Engineer: The target is a bacterial 2-iminobutanoate/2-iminopropanoate deaminase: MKEVIATPNAPQAIGPYSQARMFGDYLFTSGQIAIDPRTGEVVAGGIEAQSVQVMENLRQVLLAGGMSFDDVVKTTVFITNMDDFAAVNEVYGRYFTGKLPARSCVGVANLPKGVLVEIEVIAGSHSK

The starting design is an antibody Fv: VH: EVQLVESGAEVKKPGSSVKVSCKASGYEFQYYMLHWVRQAPGQGLEWMGGIVVQRDKAYYAQKFQGRVTITADESTSTAYMELSSLRSEDTAVYYCARLDYSPGNDQSVWGQGTTVTVSS VL: QSALTQPASVSGSLGQSVTISCTGTSSDVGPPLFISWYQQHPGKAPNLMIYETYRIPGVSNRFSGSKSGNTASLTISGLQAEDEADYYCSSTGRKFASVFGGGTKLTVL

Structure prediction before any mutation:
Amino acid sequence: MKEVIATPNAPQAIGPYSQARMFGDYLFTSGQIAIDPRTGEVVAGGIEAQSVQVMENLRQVLLAGGMSFDDVVKTTVFITNMDDFAAVNEVYGRYFTGKLPARSCVGVANLPKGVLVEIEVIAGSHSK
Amino acid sequence: EVQLVESGAEVKKPGSSVKVSCKASGYEFQYYMLHWVRQAPGQGLEWMGGIVVQRDKAYYAQKFQGRVTITADESTSTAYMELSSLRSEDTAVYYCARLDYSPGNDQSVWGQGTTVTVSS
Amino acid sequence: QSALTQPASVSGSLGQSVTISCTGTSSDVGPPLFISWYQQHPGKAPNLMIYETYRIPGVSNRFSGSKSGNTASLTISGLQAEDEADYYCSSTGRKFASVFGGGTKLTVL
């Protein structure tokens, strides 16, 4: 069973990291930013467009690891402007139903490529 | 070109099993979930299960749990669906498909379908 | 896994508009996270038309999708003869299960 998870359907790793790692029954993603994996460019538009792209990138990384958003137990949300929290939260909320993951949301000085939001998740499958 | 090509039609007796193959080409097979969907004559689409190839992990609809086995062989880019204890109501066209769409995955791709007929 | 409820049939005249609904009804799953719409002509495999509200490249702008609560809608404007087909909504469920609605037969009068 592969421990390094990769997919062409999310932004390629451009440095010394993996898109996700499996450890036991858990999957840990790298922080996803608003790059369109088809073009390699940050998507046009503001915080809403960027948040959608981030969540869609996460969906693809999760899928590659055999996980869905229902398997996510922890999210960490990095934003450069806390005034954007409500907008990020609105998009974020579209992807979770039922048992919500634990969440941290923090303001940071800067994010890669000048993006407005970055999100990483930890997912776990339930053993039967 | 992205393609899913399924094995040929089957005629089976009740109580036997059928194994349908789905050969993928034109994309990196390991990075996608492959689904199996059937359609009985004059009926709607019914999801049976799928496999996350990279993880070698199959998921099954509750209705088929215990009768269906889905596997994949990365080296040949081929997925398999085996349905056991066949009944006449299992007569259907069986499709393999990539069902997900996203900005980095810009198409849904279906096999041509495999007709399985279960008759005495 | 969730059940998606669609009307069994709808009809409309050439040039008119029709709307096909798709409602999640399963107590095991809240509103489906992502709804897709497929078109199926007789004897052919289904073809993806709409993902959520995003129209797939190459699909006519006469087709549009919308979503409110646990109901998704496919609207086809300016009906043409070739729109006569079966239409399925689908969702990716909580364990990668794709759930299909029962299908809606569109008749163009």

How does it sit?

Analyst: All structures and binding effects here come from computation rather than measurement. Antibody residues are marked HC (heavy chain) or LC (light chain) and numbered sequentially along each chain; unmarked residues are the target's.

HC Tyr31 and HC Tyr32 lie along the Ala6–Asn9 loop, while HC Gln54, HC Arg55 and HC Tyr59 hydrogen-bond to the backbone of Ala6, Gly65 and Gly66, respectively. LC Phe96 covers Leu63 and the loop beyond it. Salt bridges join HC Glu74 to Lys2 and LC Arg94 to Asp70.

Engineer: What does LC p.Phe34Leu do in CDR-L1?

Analyst: The original ring rests against helical Tyr95. The replacement is predicted to improve binding, so this mutant becomes the parent, the design that further changes build on. Leucine only grazes Glu56 and Arg59, but LC Pro31 and LC Pro32 now meet Tyr95. The smaller side chain probably lets the loop settle closer.

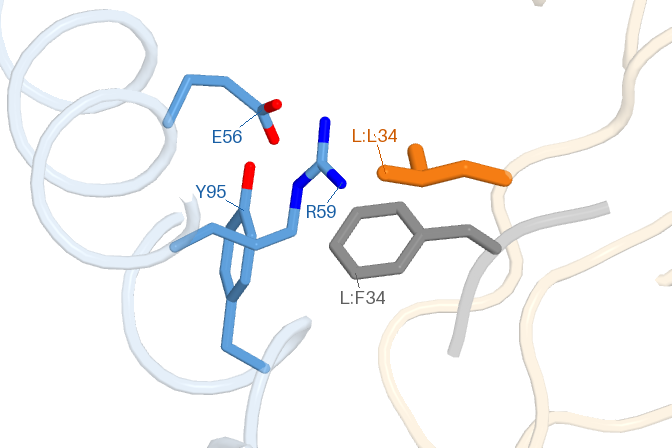
LC p.Phe34Leu is shown with the old side chain gray, the new one orange, and target Glu56, Arg59 and Tyr95 blue. The close-ups each come from a single predicted structure, whose polar contacts are dashed; the discussion ignores those that don't recur across predictions.

Engineer: What about HC p.Val52Leu with HC p.Ser102Arg?

Analyst: The CDR-H2 valine touches Gly66, and the CDR-H3 serine hydrogen-bonds to Asn9. The predicted effect is strongly negative, and the parent stays. No reliable pose emerges, so crowding by either larger side chain is only a guess.

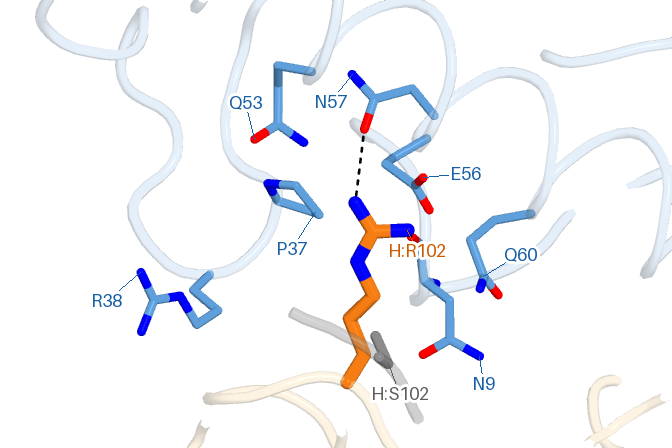
HC p.Ser102Arg is shown with target residues including Asn9, Arg38 and Glu56.

Engineer: And HC p.Tyr31Asp with LC p.Ser26Asp?

Analyst: The CDR-H1 tyrosine lies against Ala6 and Pro8, while the CDR-L1 serine just brushes Thr97. This pair is expected to hurt binding badly and is dropped. There is no dependable structure, but a short, charged aspartate seems a poor substitute for a ring against nonpolar residues.

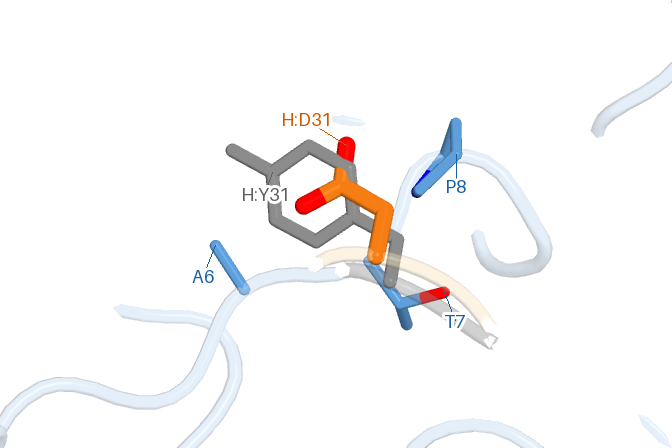
HC p.Tyr31Asp appears with target Ala6, Thr7 and Pro8.

Engineer: How do LC p.Pro31Glu and LC p.Pro32Phe fare together?

Analyst: Both prolines contact Tyr95, and the first also reaches Phe96 and Thr97. Replacing them is predicted to weaken binding greatly, so both stay. The mutant's placement is uncertain. Proline restricts the backbone, so the loop may lose its shape along with its packing.

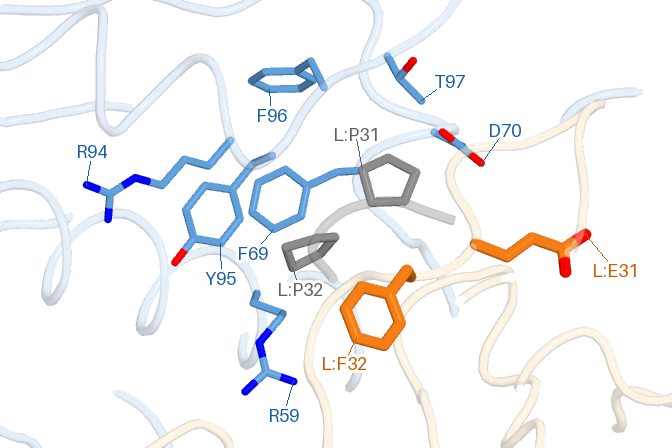
LC p.Pro31Glu and LC p.Pro32Phe are overlaid on the parent's pose, with target residues including Tyr95, Phe96 and Thr97.

Engineer: Suppose CDR-H3 takes HC p.Ser102Asp and HC p.Gly104Asp.

Analyst: The serine bonds to Asn9, and the glycine scarcely reaches Arg38. The pair is predicted to impair binding severely and is set aside, with no trustworthy pose to explain why. Adjacent negative charges might disturb the loop, even with positive Arg38 nearby.

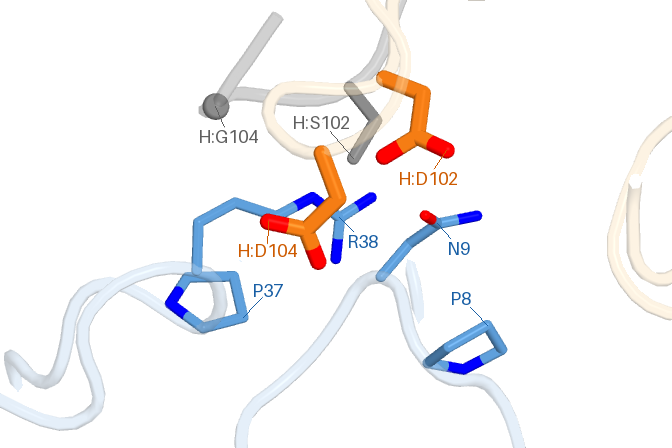
HC p.Ser102Asp and HC p.Gly104Asp are overlaid on the parent's pose beside target Pro8, Asn9, Pro37 and Arg38.

Engineer: What happens with HC p.Tyr31Phe and LC p.Pro32Tyr?

Analyst: The tyrosine sits against Ala6 and Pro8, the proline against Tyr95. The predicted effect is very negative, leaving the parent unchanged. The new contacts are unresolved, though losing a hydroxyl seems milder than exchanging a rigid proline for a bulky aromatic.

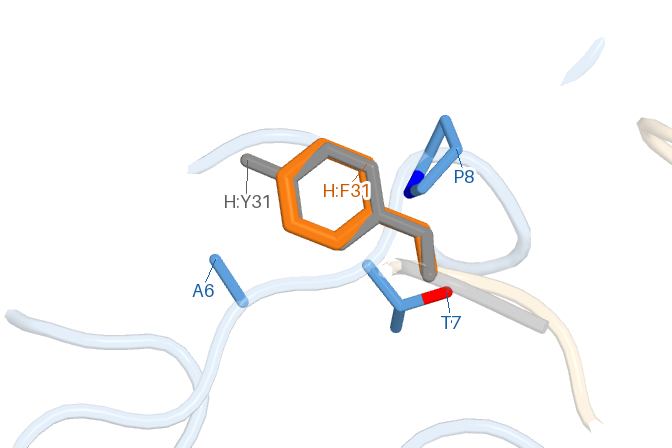
HC p.Tyr31Phe is shown beside target Ala6, Thr7 and Pro8.

Engineer: And if LC p.Pro32Tyr comes with HC p.Gln54Val?

Analyst: Besides the proline on Tyr95, this replaces the CDR-H2 glutamine bonded to Ala6's backbone. It is expected to hurt binding severely and is discarded. No clear pose results. Valine's side chain cannot hydrogen-bond, so either replacement could contribute.

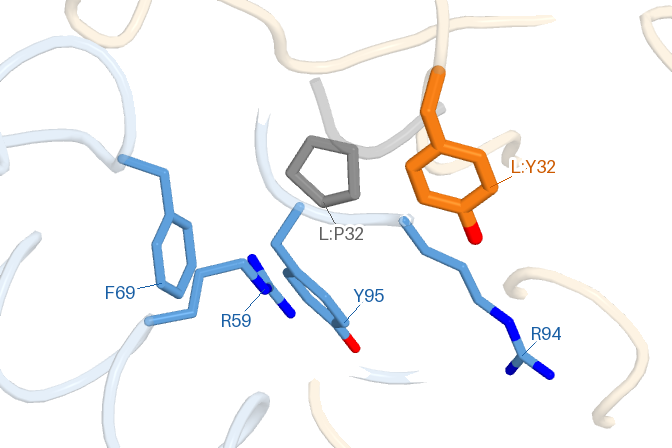
LC p.Pro32Tyr is overlaid on the parent's pose with target Arg59, Phe69, Arg94 and Tyr95.

Engineer: What of HC p.Gln54Phe with LC p.Pro32Tyr?

Analyst: The same contacts with Ala6 and Tyr95 are involved. This too is predicted to weaken binding greatly, gives no reliable pose and is dropped. Every mutant with an aromatic in place of LC Pro32 fares badly, which casts suspicion on that change, although it never appears alone.

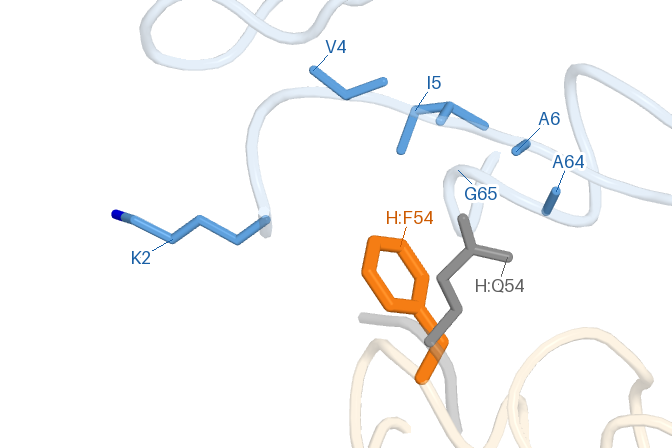
HC p.Gln54Phe appears with target residues including Ile5, Ala6 and Ala64.

Engineer: How about HC p.Tyr31Phe with HC p.Ser102Pro?

Analyst: The tyrosine contacts Ala6 and Pro8, and the serine bonds to Asn9. Predicted binding is essentially unchanged, and the parent stays. Phenylalanine preserves the packing, proline only skims Asn9, and a salt bridge from HC Asp106 to Arg38 disappears. Unless the effects cancel, neither hydroxyl seems essential. If arginine and aspartate cause trouble at HC position 102, charge or fit is a likelier reason than the missing serine bond.

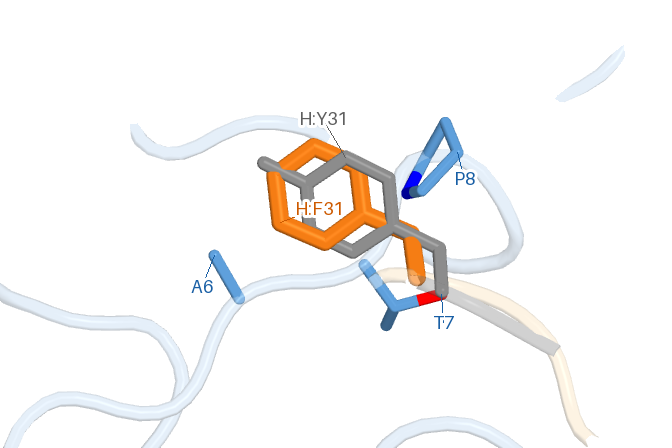
HC p.Tyr31Phe is drawn with target Ala6, Thr7 and Pro8.

Engineer: What do HC p.Gln54Met and HC p.Arg55Leu do?

Analyst: In this parent, the glutamine bonds to Ala6's backbone, and the arginine bonds to Lys2's backbone while touching Met22 and Gly65. The predicted effect is negative, so neither replacement is kept. Methionine meets Ala64, but leucine only brushes Leu63 through Gly66.

The pose shifts. HC Tyr31 trades Ala6 for a backbone hydrogen bond with Asn9, HC Val52 moves from Gly66 to Leu63, HC Pro103 gains Glu56, and HC Glu74 loses its salt bridge to Lys2. The target's exposed backbone here probably suits polar partners better.

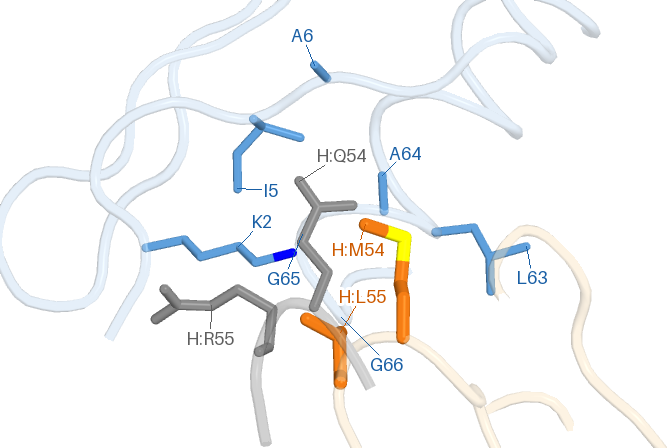
HC p.Gln54Met and HC p.Arg55Leu appear with target residues including Lys2, Ala6, Ala64 and Gly65.

Engineer: And HC p.Tyr32His with HC p.Gly104Trp?

Analyst: Both old residues make only glancing contact, the tyrosine with Pro8 and Asn9, the glycine with Arg38. The pair is predicted to strengthen binding and becomes the parent. Histidine settles against Pro8. Tryptophan spreads over Pro37, Gln53, Glu56 and Asn57, with a backbone hydrogen bond to Arg38.

HC Gln54 gains a bond to Ala64's backbone, while HC Asp100 leaves Leu63 and HC Asp106 loses its bridge to Arg38. Fuller packing plausibly outweighs those losses, though the credit cannot be divided between the replacements.

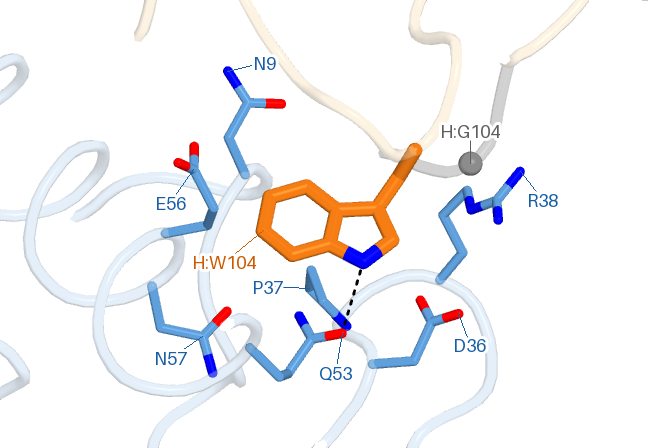
HC p.Gly104Trp is shown with target residues including Pro37, Arg38, Gln53, Glu56 and Asn57.

Engineer: What about HC p.Trp104Glu with LC p.Arg94Asn?

Analyst: The tryptophan holds the patch just described. The CDR-L3 arginine lies against Asp70, forming a salt bridge, and has a backbone hydrogen bond with Ser68. The combination is expected to help binding and becomes the parent. Glutamate touches Pro8, and asparagine merely grazes Arg59 and Ser68, which hardly explains the gain.

However, the pose shifts. HC Asp100 now bonds to Asn9, HC Tyr101 rests on Arg38 and moves its backbone hydrogen bond there from Arg59, and HC Val52 leaves Gly66. The benefit may come from this overall reseating. Evidently an acid can be accommodated at HC position 104, at least in this setting.

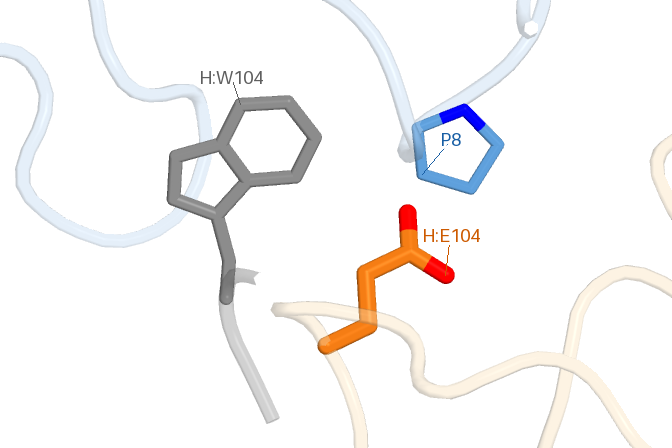
HC p.Trp104Glu is shown beside target Pro8, with the previous binder overlaid on the new pose.

Engineer: How do HC p.Gln54Ser and LC p.Asn94Asp fare?

Analyst: The glutamine fits against Ile5 and Ala64 and bonds to Ala6's backbone; the asparagine lightly touches Arg59 and Ser68. This mutant is predicted to impair binding severely and is dropped. Its pose is unreliable, but serine may be too short, and aspartate might be repelled by Asp70.

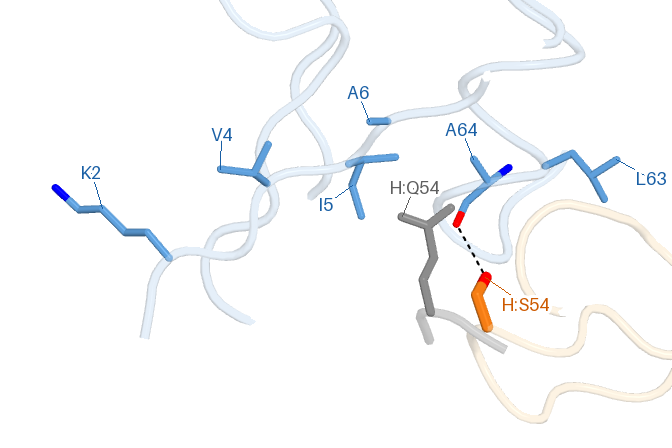
HC p.Gln54Ser appears with target residues including Ile5, Ala6 and Ala64.

Engineer: And HC p.Asp100Ser with LC p.Gly93Leu?

Analyst: The CDR-H3 aspartate bonds to Asn9, and the CDR-L3 glycine's backbone bonds to Arg59. The predicted effect is strongly negative, so the parent stands. Without a dependable pose, I can only suggest that serine misses Asn9 or that leucine crowds a close backbone approach.

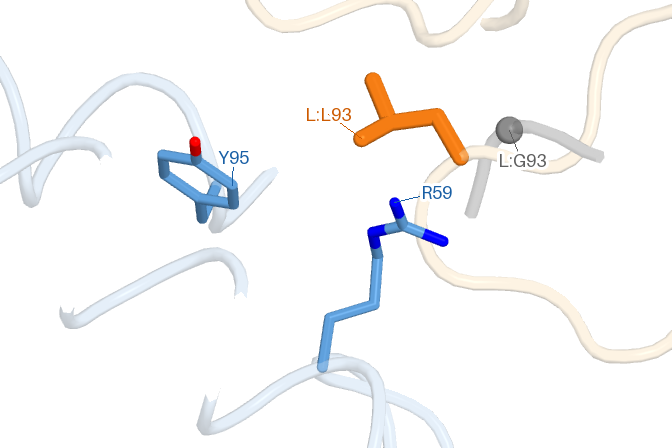
LC p.Gly93Leu is shown with target Arg59 and Tyr95.

Engineer: Which design comes out best overall?

Analyst: The one carrying LC p.Phe34Leu, LC p.Arg94Asn, HC p.Tyr32His and, by way of tryptophan, HC p.Gly104Glu. Its interface is modelled with confidence, and its predicted binding is far better than the starting design's: VH: EVQLVESGAEVKKPGSSVKVSCKASGYEFQYHMLHWVRQAPGQGLEWMGGIVVQRDKAYYAQKFQGRVTITADESTSTAYMELSSLRSEDTAVYYCARLDYSPENDQSVWGQGTTVTVSS VL: QSALTQPASVSGSLGQSVTISCTGTSSDVGPPLLISWYQQHPGKAPNLMIYETYRIPGVSNRFSGSKSGNTASLTISGLQAEDEADYYCSSTGNKFASVFGGGTKLTVL

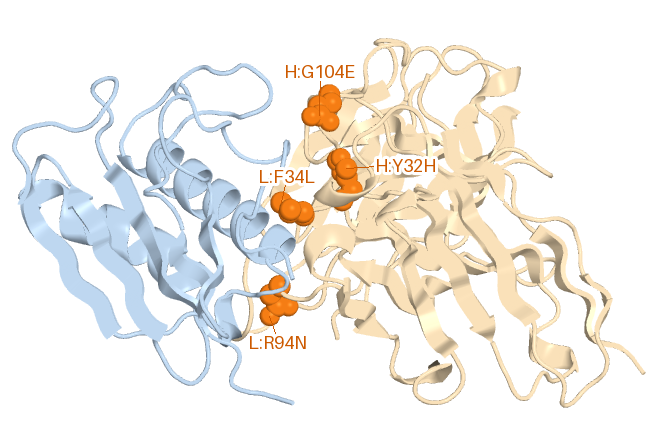
The whole final complex shows the target pale blue, the binder pale orange, and side chains differing from the start as orange spheres.

Engineer: So what does this target want from a binder?

Analyst: The predictions favor rings at HC positions 31 and 32 against Ala6 and Pro8, and long polar side chains, HC Gln54 and HC Arg55, reaching exposed backbone. Around Tyr95 and Arg59 they favor compact residues: LC Pro31, LC Pro32, LC Gly93 and LC Leu34, the only replacement assessed alone.

In the best model, HC Asp100 bonds to Asn9, HC Tyr101 and HC Pro103 hold Arg38, and LC Phe96 covers Leu63. HC Glu74 and LC Lys95 supply opposite charges for Lys2 and Asp70. HC position 104 accepts quite different side chains, depending on the pose.

The predictions argue against aromatics at LC position 32, bulk at LC position 93, aspartate at HC position 31, charge at HC position 102, and short or nonpolar substitutes for HC Gln54 and HC Arg55. Each of those cautions is inferred from paired replacements.